The target is Gt3, from Enterobacterales: MDTDDIAIPSRFKIQLSYFSKDPDLAVLGSNIDEFIISTSETTGTRKVPSEYNDIKKYALFKCPLNHMTVMFRKKIVQDVGSYIHHHYMEDYNLWLRILASNHKILNVEQSLVYARVNKNTLLRRRGLSYIKSEYKLAKLKKSLKLQKRVSSILTFILRASPRLLPPFILKLIYKINRD

The starting design is a 64-residue minibinder: LLEELFKAYLKFIFELAKLVYKLDDDDEDSEDEFEKELKKIVKKFYKSLRKEVEKYEKKKKKKQ

This is the structural model for those sequences.
Amino acid sequence: MDTDDIAIPSRFKIQLSYFSKDPDLAVLGSNIDEFIISTSETTGTRKVPSEYNDIKKYALFKCPLNHMTVMFRKKIVQDVGSYIHHHYMEDYNLWLRILASNHKILNVEQSLVYARVNKNTLLRRRGLSYIKSEYKLAKLKKSLKLQKRVSSILTFILRASPRLLPPFILKLIYKINRD
Amino acid sequence: LLEELFKAYLKFIFELAKLVYKLDDDDEDSEDEFEKELKKIVKKFYKSLRKEVEKYEKKKKKKQ
Repeated sequence: MDTDDIAIPSRFKIQLSYFSKDPDLAVLGSNIDEFIISTSETTGTRKVPSEYNDIKKYALFKCPLNHMTVMFRKKIVQDVGSYIHHHYMEDYNLWLRILASNHKILNVEQSLVYARVNKNTLLRRRGLSYIKSEYKLAKLKKSLKLQKRVSSILTFILRASPRLLPPFILKLIYKINRD
Repeated sequence: LLEELFKAYLKFIFELAKLVYKLDDDDEDSEDEFEKELKKIVKKFYKSLRKEVEKYEKKKKKKQ
């Protein structure tokens, strides 16, 4: 996806072996290691659950795959309708539809990709357009029968409400704590 | 102040939850109606936050 991402040398061999061993596997991702300057000095790991049952539960609350790591069976993606427009969440939307169709998703319990992080790019998922996308996501989870109405609303609130806190409040809390 | 800010946040969360519950998920226009009503709720929330901050700053000046 991003040209700054770097796959480990064995990534494709590892992922293809999973598909060879499991004909039911539809989508496979992995963890990622984050870096700013050099892959020898990583700043952290973005972990995702590795097992299908854990992925199903996790997907109700957070995107269960690191999109830059994803390998999938093309026919299955086509059968559920492929990528559909969902601003900020085209991948998460697709994964929910695949899970709702009872197709297997796994993650390799290893970081297969180094992802470059720029501090300036960490703030893109805010504002009213983002919250509208969160509302659409909550509707999707309900329509796919992955969550009931109350659970969908509670998940929406947990995901959306922190992103609507204004910056002046954060500055004020910092100032009070310093004094 | 933090207690007052938290109360304002809880009221905001409640209003947001009521909005989502009220909207018809089958309606194609529900996303646009959500955005319109969200703007109103966010504006009210921010106004409440500013009001509490102003009270706090005013009270802090009296102690000096």

The site is mostly helical, with a hydrophobic surface including Ile131, Tyr135, Phe156, Leu164 and Ile169, and positive charges at Lys132, Lys139, Lys142 and Arg149. The binder meets it with two helices and their connecting loop. Residues numbered above 100 always belong to the target, and the rest to the binder. Every structure and binding effect here comes from computation rather than measurement.

What happens with Y9H/V20F/D24E? In the first helix, Tyr9 hydrogen-bonds to Ser161 and Val20 rests against Tyr135, Ile153 and Phe156, while the loop's Asp24 has no steady partner. The round is predicted to weaken binding. Phe20 adds Ala138, but His9 only grazes the target, as does Glu24. The lost hydrogen bond may contribute, though the swaps cannot be separated.

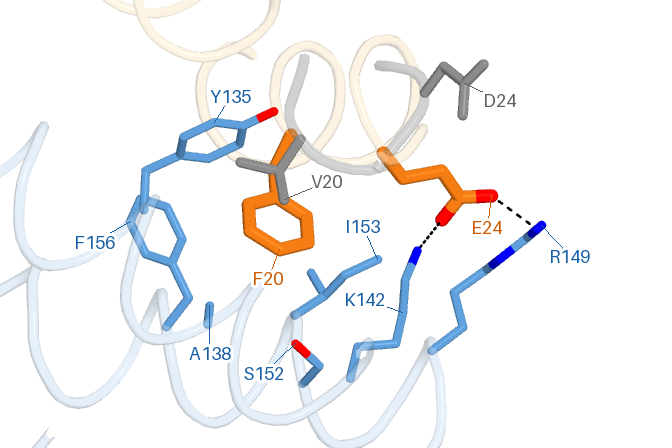
V20F/D24E near target Tyr135, Ala138, Arg149 and Phe156, with old side chains gray, new ones orange and target residues blue. These views use one predicted model apiece and draw its polar contacts as dashes; the description keeps to bonds found in a majority of the models.

What about Y9H/L23Y, which changes Ser161's partner along with a loop leucine that brushes Tyr135 and Arg149? This pair is predicted to be very harmful. The binder cannot be placed reliably, so there are no contacts to explain why.

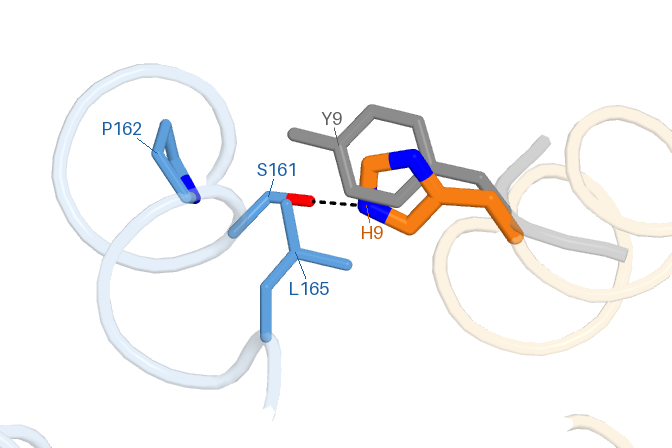
Y9H beside target Ser161, Pro162 and Leu165.

How does L16I/L23Y/R50I fare? Besides that loop leucine, it replaces Leu16, lying on Phe156 and Ile157, and the second helix's Arg50, lying on Phe168. Binding is predicted to weaken greatly, again without a trustworthy bound structure. Sharing L23Y with the previous round casts suspicion on that swap without isolating it.

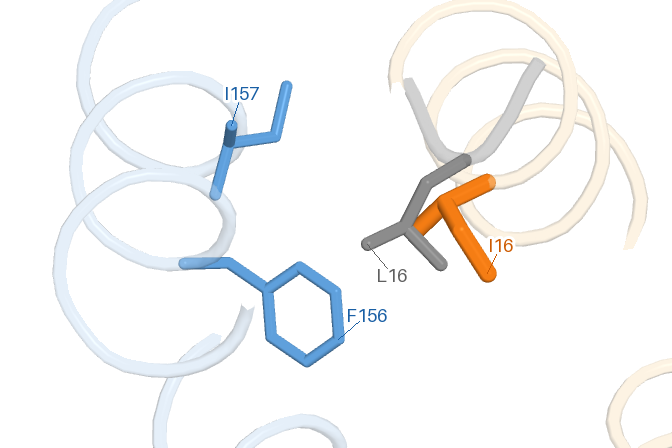
L16I beside target Phe156 and Ile157.

What does L2M/Y21L do at the two ends of the first helix, where Leu2 skims Ile173 and Tyr21 meets Arg149 and Ile153? It is predicted to be harmless, with no real gain, and is not kept. Met2 settles against Ile173, while Leu21 retains Ile153 and the backbone hydrogen bond with Arg149, suggesting that the ring is dispensable.

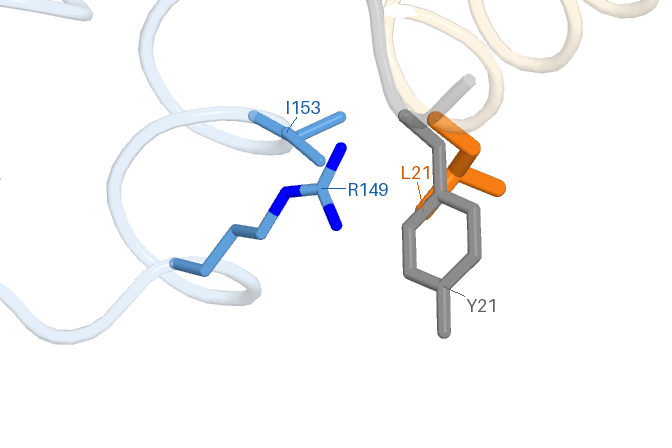
Y21L beside target Arg149 and Ile153.

What follows from Y9F/E31K/D32S? Tyr9 bonds to Ser161, and on the second helix Glu31 and Asp32 form salt bridges with Lys139 and Lys132. The combination is predicted to be harmful. Phe9 preserves the packing but lacks the hydroxyl for the hydrogen bond, and neither Lys31 nor Ser32 holds a partner. Losing these polar links together probably accounts for the cost.

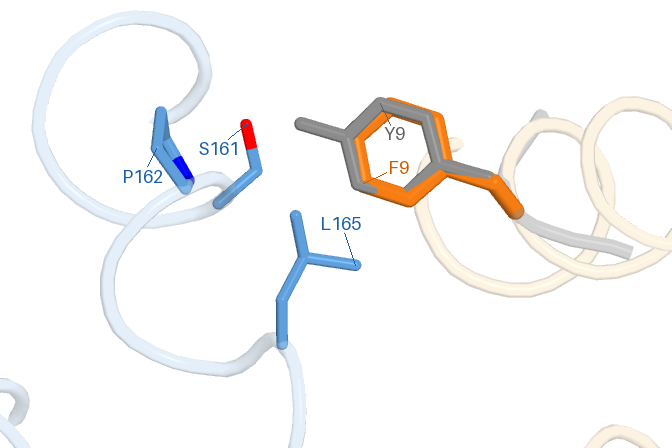
Y9F beside target Ser161, Pro162 and Leu165.

And L23Y/S30A, given that Leu23 is only loosely engaged and Ser30 hydrogen-bonds to Lys139? These swaps are predicted to weaken binding. Tyr23 gains packing and a backbone hydrogen bond with Tyr135, but Val20 loses that residue and Ala30 cannot replace the serine's bond. The new ring may simply displace useful contacts.

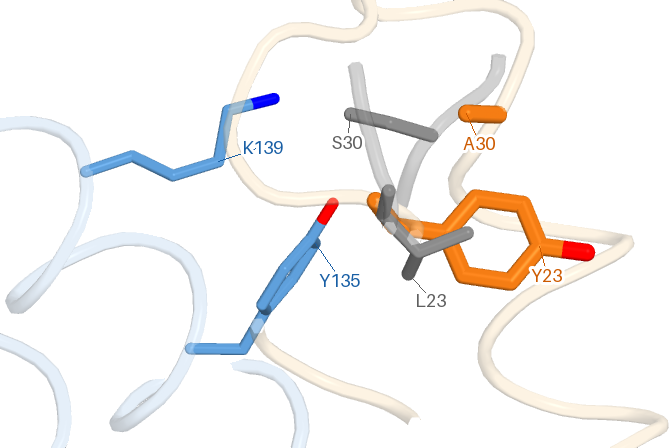
L23Y/S30A near target Tyr135 and Lys139.

What comes of E31A/E35K, which replaces the acids paired with Lys139 and Lys132? Binding is predicted to stay about level, and the start remains the running best. Both salt bridges go, yet Ala31 lies against Lys132, Tyr135 and Lys136, and Lys35 against Leu128 and Lys132. Such bridges may be worth little, or new loop contacts may compensate.

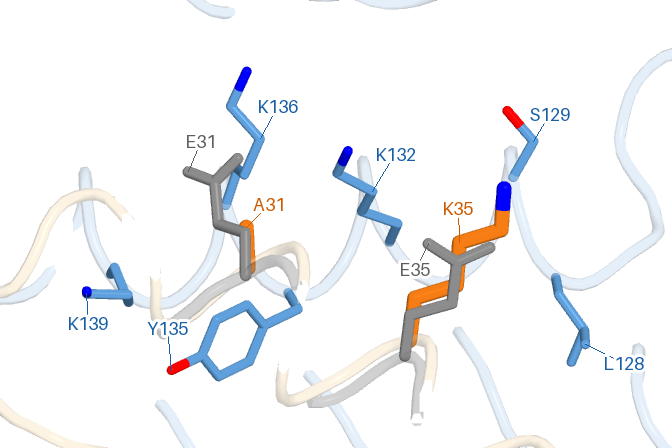
E31A/E35K near target Leu128, Lys132, Tyr135 and Lys139.

How about L16F/L38A/Y56V? Leu16 touches Phe156 and Ile157, Leu38 on the second helix covers Leu128 and Ile131, and Tyr56 has no lasting contact. The round is predicted to be harmful. Phe16 reaches Ile131, Phe156 and Leu164, but Ala38 hardly reaches Leu128. Lost hydrophobic cover at 38 and extra bulk at 16 are both plausible causes.

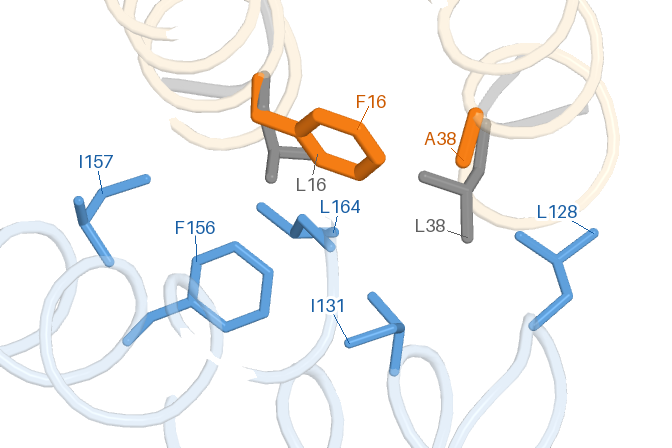
L16F/L38A near target Leu128, Ile131, Phe156 and Leu164.

Where does Y9K/E31G/L38P lead, replacing the partners of Ser161, Lys139 and Leu128? It is predicted to weaken binding severely, and no dependable placement emerges. Glycine and proline both tend to destabilize helices, so the second helix may suffer, while lysine brings a charge to a largely nonpolar spot.

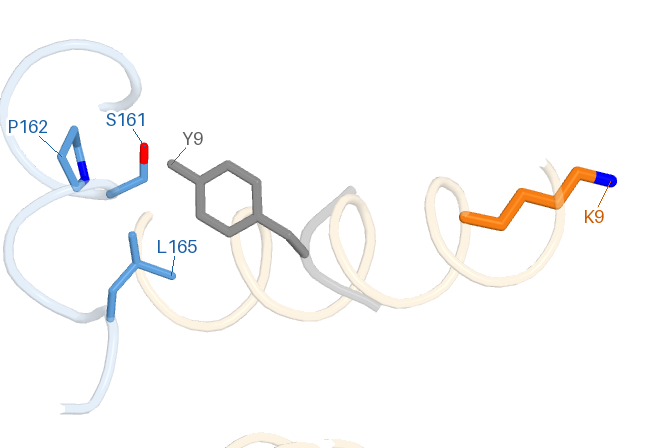
Y9K near target Ser161, Pro162 and Leu165, with the variant laid onto the earlier design's pose.

What would you expect from Y9H/F12A/V20F? Along the first helix, Tyr9 bonds to Ser161, Phe12 leans on Leu164, and Val20 sits among Tyr135, Ile153 and Phe156. The trio is predicted to strengthen binding and becomes the running best. His9 bonds to the backbone of Ser161 and touches Leu164 and Leu165, Phe20 adds Ala138 and Ser152, and Phe45 meets Leu164, which Ala12 scarcely reaches. The first round had D24E in place of F12A, so either trimming position 12 lets the other swaps settle, or keeping Asp24 matters, or both.

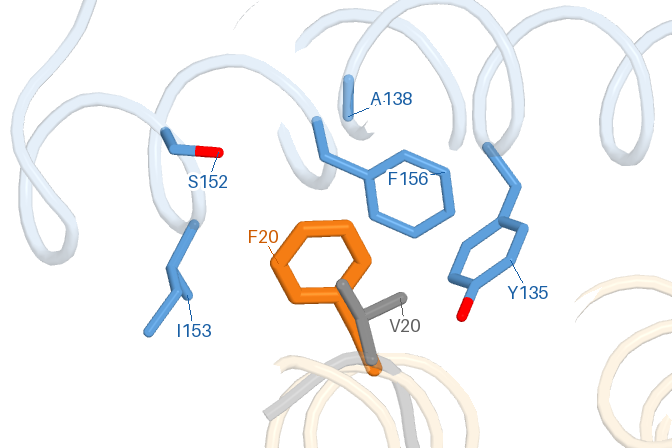
V20F among target Tyr135, Ala138, Ser152, Ile153 and Phe156.

On this new background, what does L2M/L16V bring? Leu2 now touches Ile176, and Leu16 touches Ile131, Phe156 and Leu164. The pair is predicted to be helpful and is carried forward. Met2 moves to Ile173, Val16 keeps Phe156 and Leu164, and Tyr21 and Leu23 gain backbone hydrogen bonds with Arg149. The smaller valine may let the helix seat better, though methionine could share the credit.

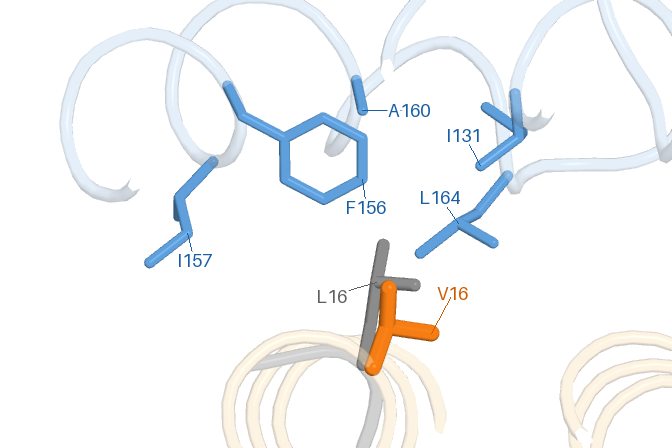
L16V near target Ile131, Phe156, Ala160 and Leu164.

What is the effect of A17V/S30Q/E35D? Ala17 sits against Ile157, Ser30 hydrogen-bonds to Tyr135 and Lys139, and Glu35 pairs with Lys132. This round is predicted to be very harmful. Val17 still touches Ile157, but Gln30 loses the serine's bonds, Asp35 loses the salt bridge, and the loop sheds links to Arg149. Larger side chains at 17 and 30 may push the binder out of position.

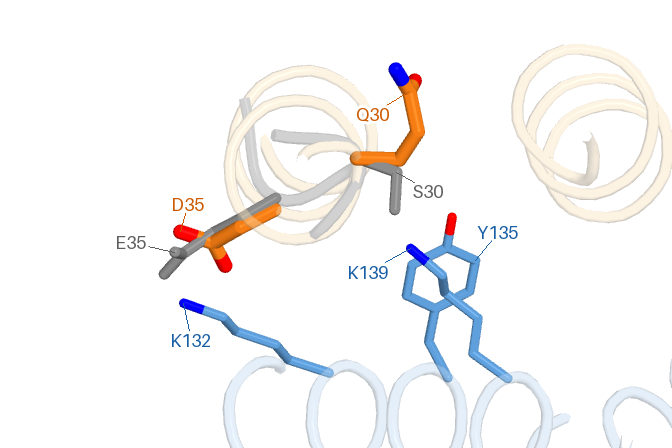
S30Q/E35D near target Lys132, Tyr135 and Lys139.

What of A8L/I13L/D24E, where only Ile13, resting on Ser161, has a steady contact? Binding is predicted to weaken. Leu8 remains unengaged, Leu13 adds Leu164, and Glu24 forms salt bridges with Lys142 and Arg149. Those gains do not explain the result, but Leu23 loses its bond with Arg149 and Phe45 leaves Leu165, which may outweigh them.

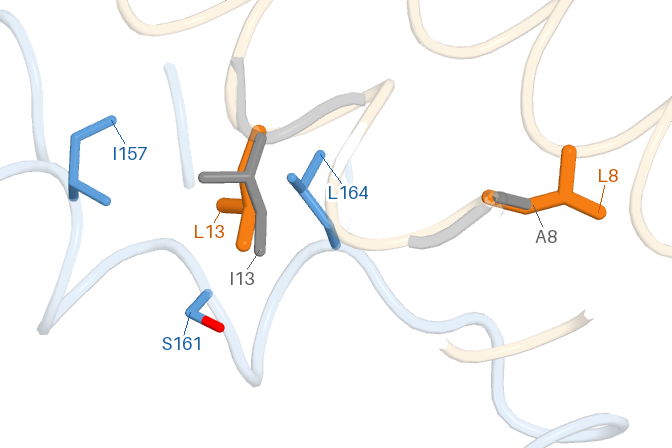
A8L/I13L with target Ile157, Ser161 and Leu164.

How does V16L/L49A turn out? Val16 contacts Phe156 and Leu164, and Leu49 on the second helix contacts Pro166 and Ile169. The swaps are predicted to be harmful. Leu16 trades Leu164 for Ile131, Ala49 keeps only Ile169, and Leu23 again parts from Arg149. Either the restored bulk or the thinner cover over Pro166 could be responsible.

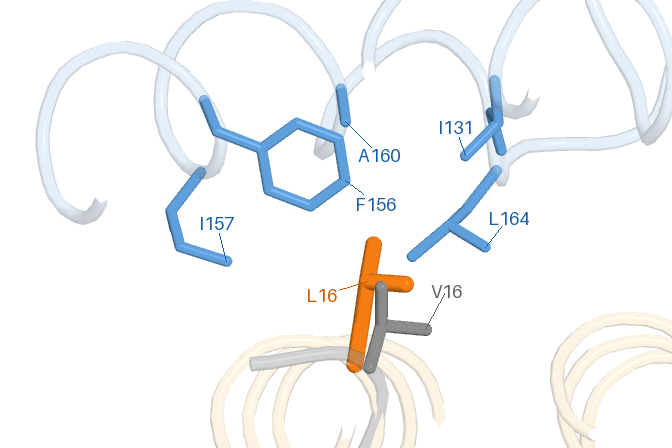
V16L near target Ile131, Phe156, Ala160 and Leu164.

What happens with M2W/S30Q/E31Q? Met2 lies on Ile173, Ser30 bonds to Tyr135 and Lys139, and Glu31 rests against Tyr135 and Lys136. The set is predicted to weaken binding. Trp2 adds Ile176 and Gln31 bonds to the backbone of Lys132, but Gln30 again forfeits the serine's hydrogen bonds, a likely though unisolated cause.

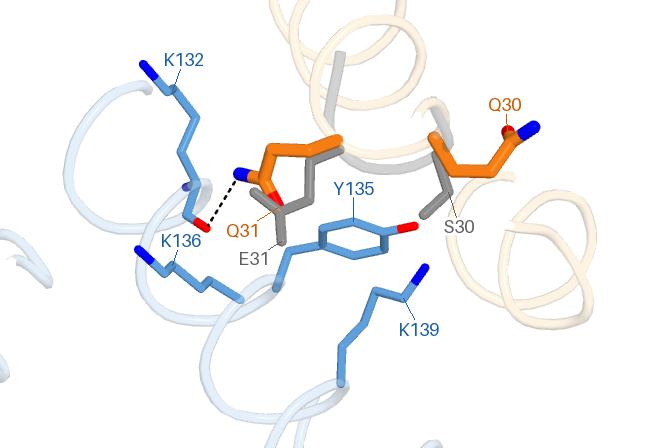
S30Q/E31Q near target Lys132, Tyr135, Lys136 and Lys139.

The best design overall carries L2M/Y9H/F12A/L16V/V20F and is predicted to bind far better than the start, with a confidently modelled interface: LMEELFKAHLKAIFEVAKLFYKLDDDDEDSEDEFEKELKKIVKKFYKSLRKEVEKYEKKKKKKQ

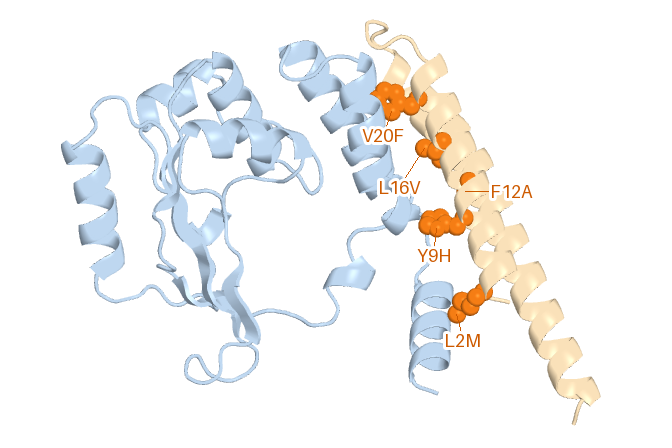
The final complex, with the target pale blue, the binder pale orange and side chains that differ from the start as orange spheres.

So what does Gt3 want from a binder? The predictions favor hydrophobic side chains of well-matched size. On the first helix, that means a large Phe20 against Tyr135, Ala138, Ile153 and Phe156, combined with small residues at 12, 16 and 17, methionine at 2, and a ring at 9 that can hydrogen-bond to Ser161. On the second, Phe34, Leu38, Phe45 and Leu49 cover the nonpolar surface from Leu128 to Ile169.

At the charged edge, the predictions favor a short hydrogen-bonding Ser30 and an acidic loop that engages Lys142 and Arg149, while the acids at 31 and 35 appear more negotiable. They disfavor combinations that put helix breakers in the second helix, trim Leu38 or Leu49, replace Ser30, or introduce Tyr23 or Glu24. Because every swap comes in company, each of these preferences remains an inference.